The target is the PhzF family phenazine biosynthesis protein from Pseudoduganella buxea.

Target sequence: MCLHATLAAARVLLDMAPGPLTVRTALRGQRLVLSRRGGDVFIELAPQPVPAPALTTELATRLVPGIVLVSAPAIASVGSPKLLLEVRDASALQALRPDLAAIHAWGKEAGVSGCYAWCRRADGSLEGRNFNHLDPALEDSATGVAAGALTVLLGQAVTLYQGANVGRPCLLRTAFEDGCILLGGAAHYLQRD

Starting minibinder sequence: DKGLQTRVRRIGKYEIKVTFTEEIDGKIATLIVLITAIEDKNGIIDLSYDIIYATHPSLLIRYKNGELWSPEIIVEPSDYN

Folding the sequences together gives this model.
Amino acid sequence: MCLHATLAAARVLLDMAPGPLTVRTALRGQRLVLSRRGGDVFIELAPQPVPAPALTTELATRLVPGIVLVSAPAIASVGSPKLLLEVRDASALQALRPDLAAIHAWGKEAGVSGCYAWCRRADGSLEGRNFNHLDPALEDSATGVAAGALTVLLGQAVTLYQGANVGRPCLLRTAFEDGCILLGGAAHYLQRD
Amino acid sequence: DKGLQTRVRRIGKYEIKVTFTEEIDGKIATLIVLITAIEDKNGIIDLSYDIIYATHPSLLIRYKNGELWSPEIIVEPSDYN
């Protein structure tokens, strides 16, 4: 499921029929609620069940050699499950060298869509990197399902920065209301003429 | 009310084209996804996603992983489908 494609469709659908609209996606039969708040469109997400493989520091080190965790590894999902790996700060995050083949193989076996490495910033925002690609040149600039997964893990709204490592810095925001995650707005990108 | 019969628009069946573009190796890569929305009898909308055009495997792979987020996304509602 691609959340950005779903946000684009939500704009059209909510112009045709005022929301909230309940949708089902073809994959997994997950239900989503599409809604408008002011002039903006949101996907309302819920926490999803996740696989429960063994999660150890040895696993994290196998997937991301040299990683030093500051909290226990966890899996969370608002759609595609992510293995969430917290590191100390942005310097530690930037220095990570994932074993992409190991992540792919483990993810296929465990039913998890790769790793999301993240840290807290001093101002209370988060920063992250997505490792769910086989080609190192294709690291994502923004990962909406990871912003949702972090909101599930932390039980609160997040402000998430991503994409500095690929020269496309993006900002994602979530809200957390009544056990639901609101994901709205696209990742910010500077347009060229 | 007859004088206020503003039709609440039922979705019914509707097609939406969503276009992703990204510059890769100095060329514009394009992925087009056709989203078909079908409203059932209970008002729940089934979304299906079909890739109808792709020029580069990078966008395709990232989309299939559910993790494609594009700086530029163009949506085209269907007027005649």

All structures and outcomes described here were computed, and none was measured experimentally.

## Step 1: Gly66Leu

The binder's Gly66Leu variant was dropped, as it was predicted to bind the target worse. This loop glycine had only grazed the target's Met1, Cys2 and Val145. Leucine rested against Met1 alone, so a greasy branched side chain apparently gained too little here.

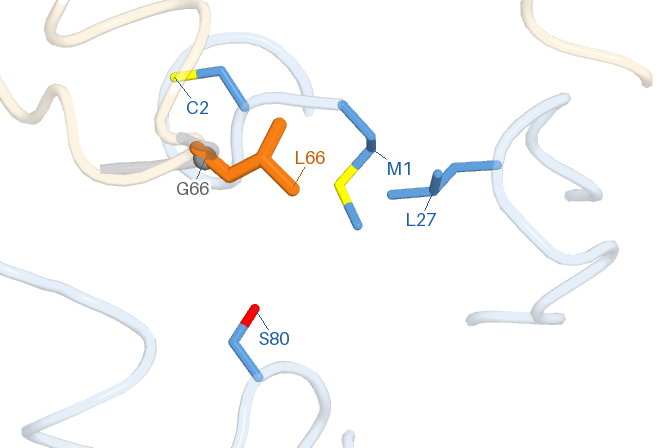
Gly66Leu near target Met1, Cys2 and Ser80, with the old side chain in gray, the new in orange and target residues in blue. These views use one predicted model apiece and draw its polar contacts as dashes; the text counts only contacts that most of the models share.

## Step 2: Ile16Asn

In the Ile16Asn variant, the modelled bond with the target was far weaker than in the running best. From the binder's second strand, Ile16 had covered Ala9, Val12 and Leu13 on a target helix. With asparagine, no reliable binding arrangement emerged. A polar amide was probably a poor match for this nonpolar patch.

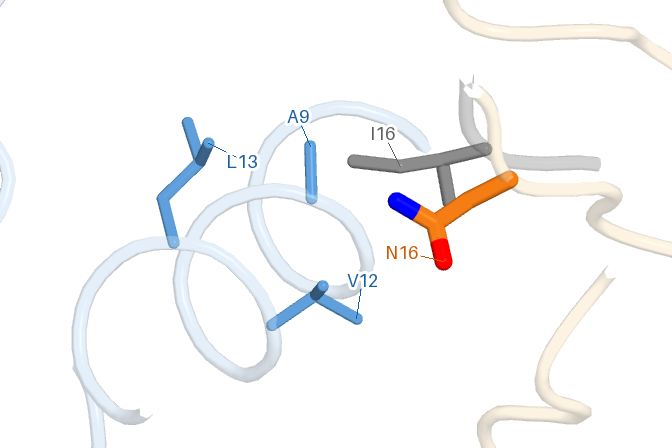
Ile16Asn beside target Ala9, Val12 and Leu13.

## Step 3: Arg62Lys

Arg62Lys in the binder's helix was expected to leave affinity about intact. Arginine had formed a salt bridge with the target's Asp140, whereas lysine lay against the target's Leu138. Either the bridge mattered little or the new contact offset its loss. The running best stayed.

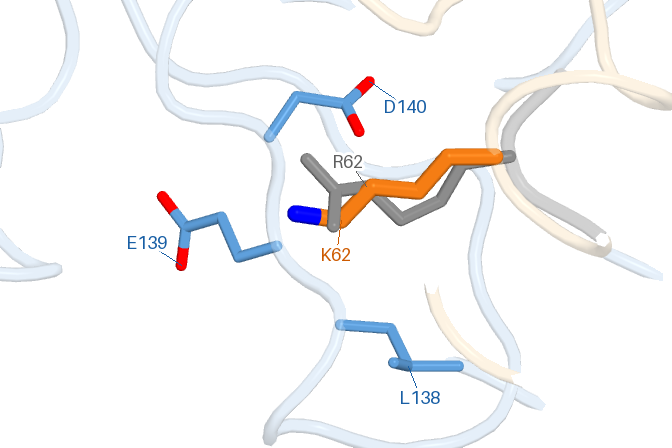
Arg62Lys near target Leu138, Glu139 and Asp140.

## Step 4: Ile11Asn, Tyr14Asp and Glu72Ile

Introducing Ile11Asn, Tyr14Asp and Glu72Ile into the binder's loops greatly decreased its predicted affinity. Ile11 and Tyr14 had together covered the target's Val12, Leu13, Met16 and Ala17, and their polar replacements kept almost none of this. Ile72 picked up the target's Cys170, but the binder shifted and lost other contacts. Stripping nonpolar cover from the helix was the likeliest cause, though no mutation was tried alone.

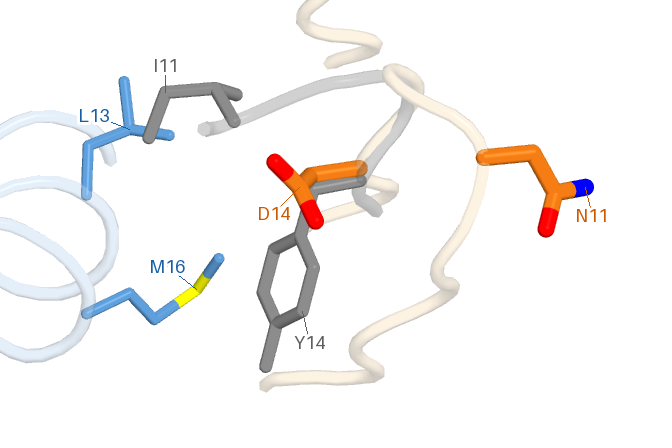
Ile11Asn and Tyr14Asp near target Leu13 and Met16, with the old binder laid onto the new pose.

## Step 5: Ile44Val

For the Ile44Val variant, the interface was predicted to bind about the same, and the running best stayed. In the binder's fourth strand, both side chains lay against the target's Thr22 and Arg24. Valine preserved the beta-branching that suits strands, and isoleucine's extra carbon seemed dispensable.

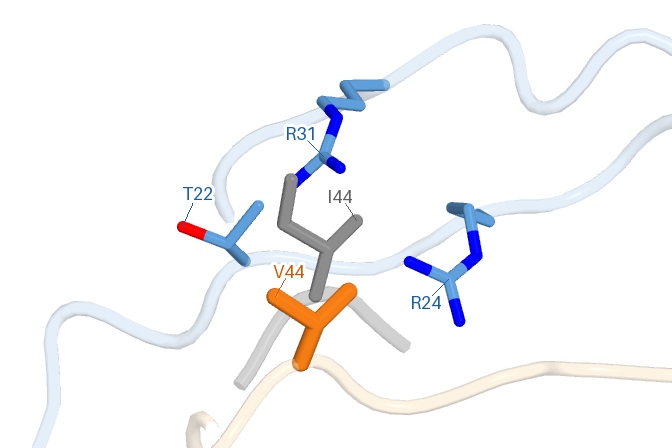
Ile44Val beside target Thr22, Arg24 and Arg31.

## Step 6: Val18Thr, Glu67Ala and Ile73Leu

The variant with Val18Thr, Glu67Ala and Ile73Leu was dropped, with worse predicted binding. The binder's loop residue Glu67 had made a salt bridge with the target's Lys82 and hydrogen bonds with its Asn130 and Asn132. Alanine merely touched the target's Asp140. Thr18 also loosened valine's contact with target Ala5 and Ala8. These losses presumably outweighed Leu73's added contacts with target Ala8, Ala187 and His188.

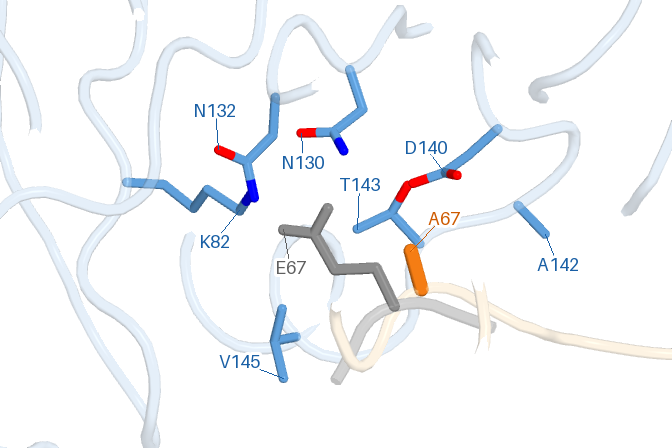
Glu67Ala among target Lys82, Asn130, Asn132 and Asp140.

## Step 7: Ala37Ser and Pro77Glu

With Ala37Ser and Pro77Glu, the computed bond with the target was much weaker than in the running best. The binder's strand residue Ala37 had touched target Leu13, and its loop residue Pro77 had touched target Val12. Neither polar replacement held a steady contact, and the binder moved. Again, the target helix seemed to favor nonpolar neighbors.

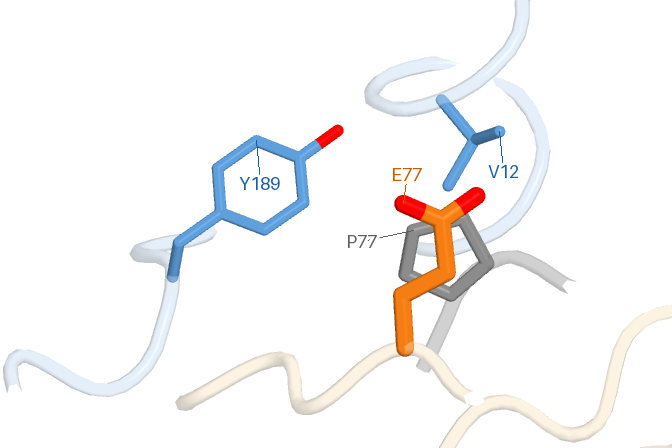
Pro77Glu near target Val12 and Tyr189.

## Step 8: Ser70Ala

Ser70Ala in the binder was expected to raise affinity, and it became the running best. Both versions of this loop residue hydrogen-bonded to the target's His4 through the backbone, so that bond needed no hydroxyl. Elsewhere, the binder's Glu67 reached target Val145, while its Pro77 left target Val12. These contacts did not clearly explain the gain.

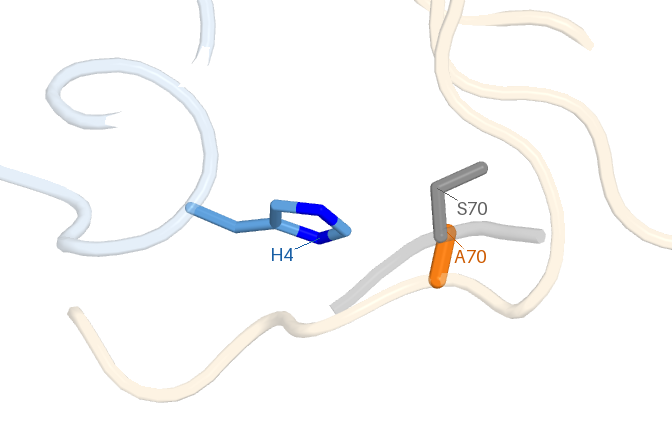
Ser70Ala beside target His4.

## Step 9: Glu22Asp and Trp69Pro

Introducing Glu22Asp and Trp69Pro into the binder decreased its predicted affinity. Asp22 kept glutamate's salt bridge with the target's Arg168. The loop residue Trp69, however, had nestled among target Leu3, His4, Leu7, Ala142, Gly144, Leu172 and Leu183. Proline only brushed target His4 and Ser141, and the binder shifted. Emptying this largely hydrophobic pocket was probably the main cost.

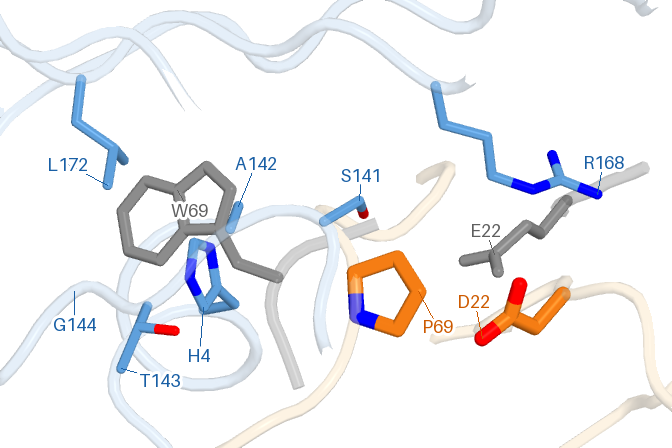
Trp69Pro and Glu22Asp with target His4, Ala142, Gly144, Arg168 and Leu172.

## Step 10: Thr6Asn, Ile35Leu and Leu47Trp

For the variant with Thr6Asn, Ile35Leu and Leu47Trp, the interface was predicted to bind far worse, with no dependable binding arrangement. All three were binder strand positions. Thr6 had lacked a steady contact, Ile35 had rested on target Ala5 and Ala9, and Leu47 had touched target Val23 while pairing backbones with target Arg24. Tryptophan may have crowded that pairing, but the individual effects were unresolved.

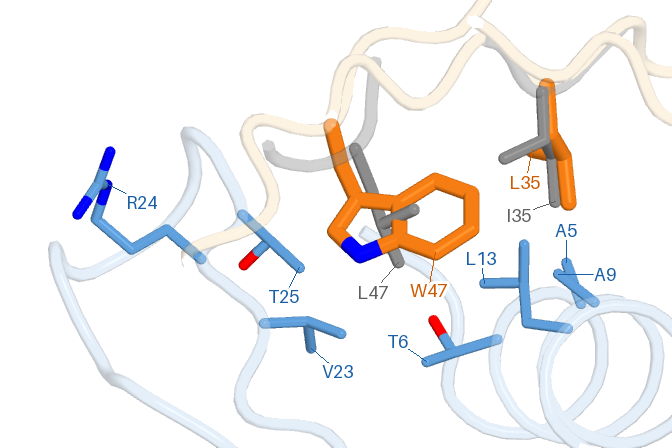
Leu47Trp and Ile35Leu near target Ala5, Ala9, Val23 and Arg24, with the variant laid onto the earlier design's pose.

## Step 11: Asp1Leu and Glu67Val

The variant with Asp1Leu and Glu67Val was predicted to bind worse and was dropped. Binder position 1 made no steady contact in either form. Val67, like alanine earlier, touched target Asp140 and gave up the bonds to target Lys82, Asn130 and Asn132. The binder's Arg62 also lost its salt bridge. This strengthened the case for a carboxylate at position 67.

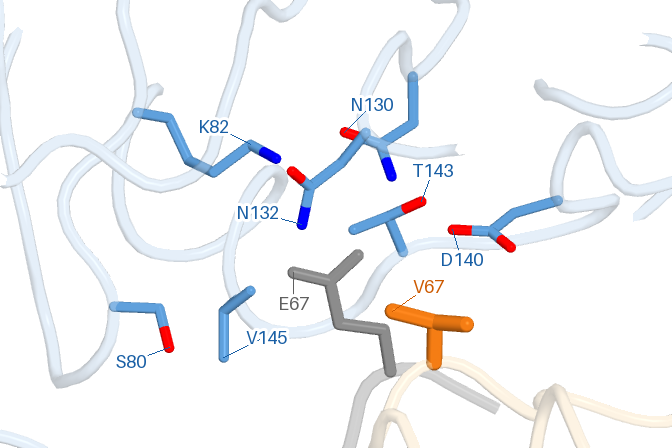
Glu67Val among target Lys82, Asn130, Asn132 and Asp140.

## Step 12: Ala37Val and Val75Tyr

In the variant with Ala37Val and Val75Tyr, the predicted bond was far weaker than in the running best. Val37 retained alanine's contact with target Leu13. Val75, in the binder's fifth strand, had paired backbones with target His188 and Leu190. Tyrosine lay against target Ala8, Arg11 and Val12 but lost that pairing. Added bulk at either position may have disturbed the fit.

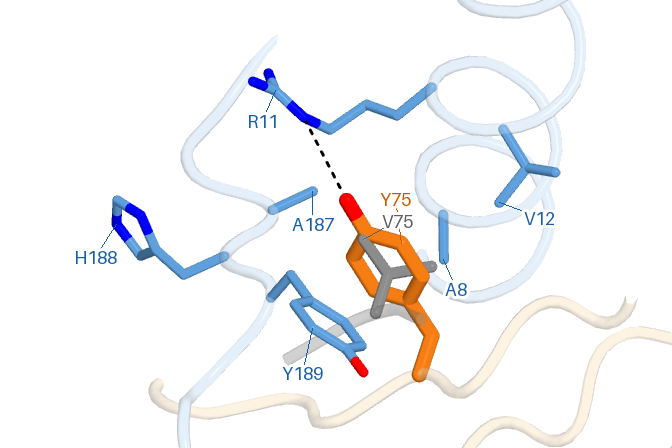
Val75Tyr among target Ala8, Arg11, Val12, His188 and Tyr189.

## Step 13: Ile44Leu and Glu67Tyr

Ile44Leu with Glu67Tyr in the binder was expected to lower affinity. Leu44 added contacts with target Val23 and Arg31, although the binder's Asp40 lost its salt bridge to target Arg24. Tyr67 still hydrogen-bonded to target Asn132 but no longer engaged target Lys82 or Asn130. One hydroxyl apparently could not replace the carboxylate.

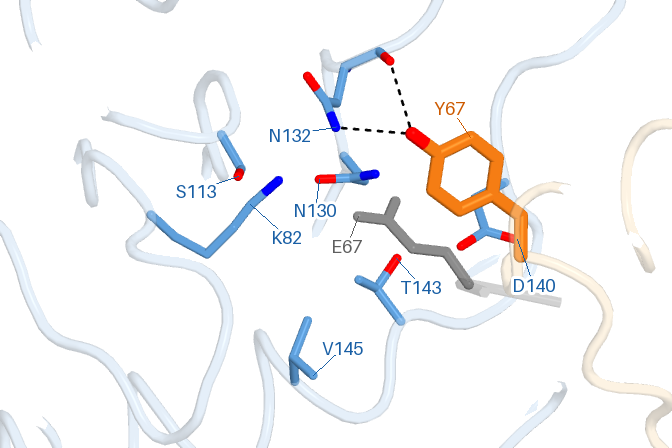
Glu67Tyr among target Lys82, Asn130, Asn132 and Asp140.

## Step 14: Asn65Lys and Gly66Asn

Introducing Asn65Lys and Gly66Asn into the binder increased its predicted affinity, and both joined Ser70Ala in the running best. Neither position had engaged the target much. Now Lys65, at the end of the binder's helix, hydrogen-bonded to the backbone of target Asn132. Asn66 touched target Leu3 and bonded to its backbone, something leucine's side chain could not do. The new bonds plausibly helped, though the credit could not be divided.

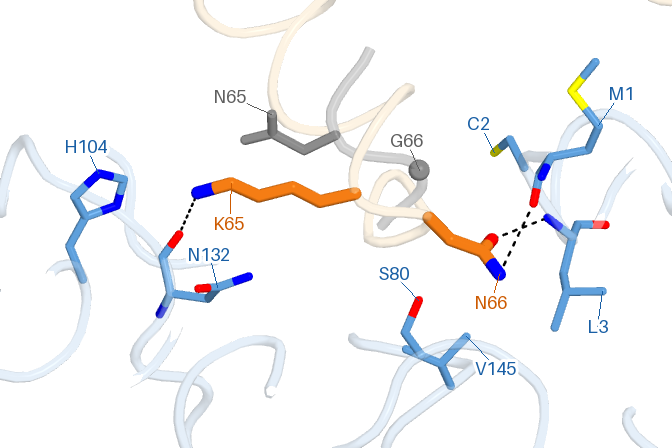
Gly66Asn and Asn65Lys near target Cys2, Leu3, Ser80 and Asn132.

## Step 15: Lys13Arg and Tyr49Trp

For the variant with Lys13Arg and Tyr49Trp, the modelled interface bound far worse. The binder's Lys13 had only skimmed target Met16, and arginine made no steady contact. In the fourth strand, Trp49 kept tyrosine's contacts with target Met1 and Thr25 but lost its hydrogen bond to target Thr6. The missing hydroxyl and larger ring were the likelier causes.

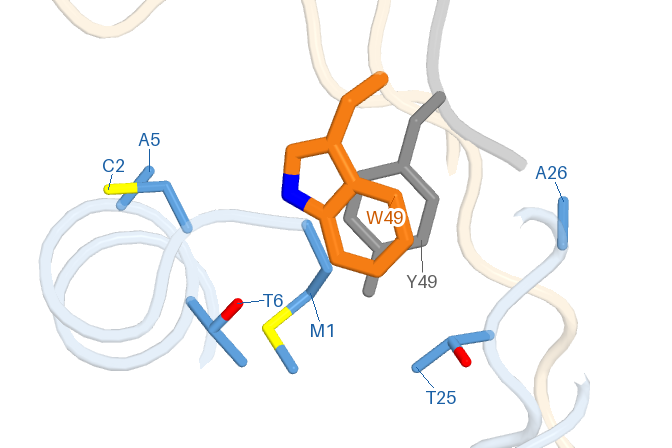
Tyr49Trp beside target Met1, Thr6 and Thr25.

## Step 16: Arg10Ala, Tyr63Glu and Pro71Ala

The variant with Arg10Ala, Tyr63Glu and Pro71Ala was dropped, with much worse predicted binding. The binder's strand position 10 lost contact with target Val12, and its loop position 71 nearly lost target Cys170. In the helix, Glu63 kept tyrosine's contact with target Cys2 and added a hydrogen bond to target His4. With gains and losses mixed, the size of the decline remained unexplained.

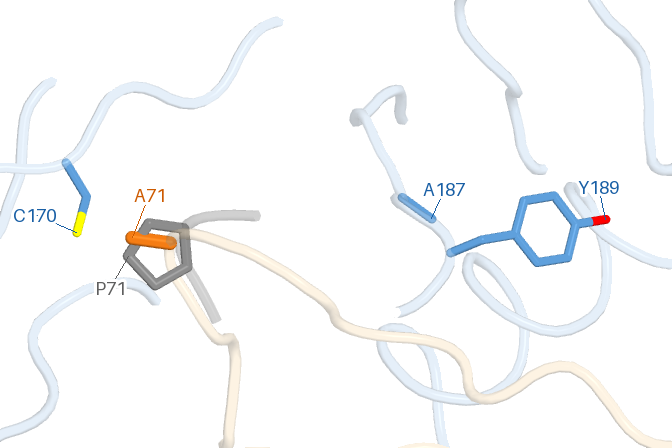
Pro71Ala near target Cys170, Ala187 and Tyr189.

## Step 17: Ser58Ala, Ile61Glu and Glu67Asp

With Ser58Ala, Ile61Glu and Glu67Asp, the predicted bond was stronger than in the running best, and all three were kept. In the binder's helix, Ala58 only grazed target Leu138, as serine had, and Glu61 newly brushed target Leu134. Asp67 preserved the bonds to target Lys82, Asn130 and Asn132, despite the nearby negative charge of target Asp140. The binder's Asn66 gained a hydrogen bond to target Ser80. The shorter acid may have let the loop settle, but its effect was not isolated.

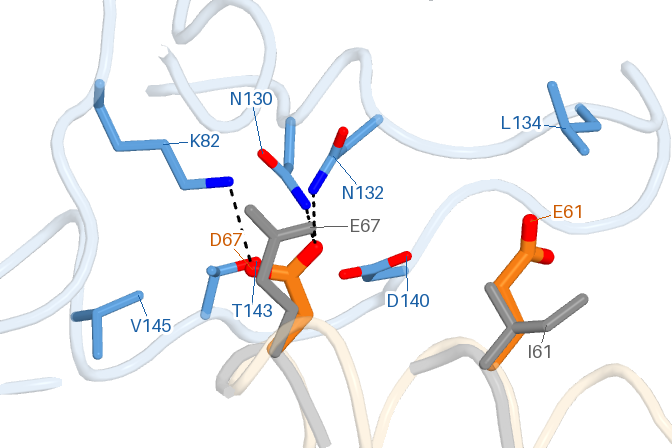
Glu67Asp and Ile61Glu near target Lys82, Asn130, Asn132, Leu134 and Asp140.

## What the predictions favored

The best design carried Ser58Ala, Ile61Glu, Asn65Lys, Gly66Asn, Glu67Asp and Ser70Ala. It was predicted to bind far better than the start, through a confidently modelled interface.

Final sequence: DKGLQTRVRRIGKYEIKVTFTEEIDGKIATLIVLITAIEDKNGIIDLSYDIIYATHPALLERYKKNDLWAPEIIVEPSDYN

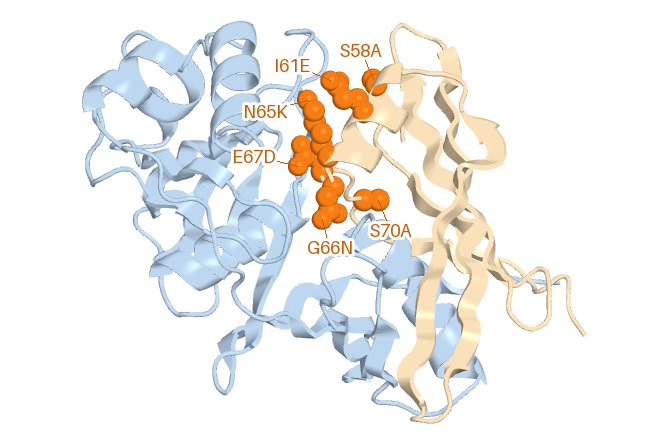
The final complex, with the target in pale blue, the binder in pale orange and side chains that differ from the start as orange spheres.

The predictions favored nonpolar cover for the target helix around Ala5, Ala8, Ala9, Val12 and Leu13. Binder Ile16 was the clearest case, joined by Val18, Phe20 and Ile35. They also favored backbone pairing with two target strands, using moderate aliphatic residues: binder Ile45 and Leu47 along target Thr22 to Arg24, and binder Ile73 and Val75 along target Ala186 to Leu190. Binder Trp69 supplied a large ring for the hydrophobic pocket, and Ala70 was preferred to serine beside it.

Among polar contacts, the favored designs had an acid at binder position 67 facing target Lys82, Asn130 and Asn132. They also had hydrogen-bonding side chains at binder positions 65 and 66, and a tyrosine at 49 bonded to target Thr6. Binder positions 44 and 62 tolerated conservative swaps.

The predictions argued against asparagine at binder position 16 and leucine at 66. Less certainly, because these mutations came in groups, they disfavored other polar replacements over the target helix, removing the acid at 67 or the tryptophan at 69, and larger aromatic residues at 47, 49 or 75.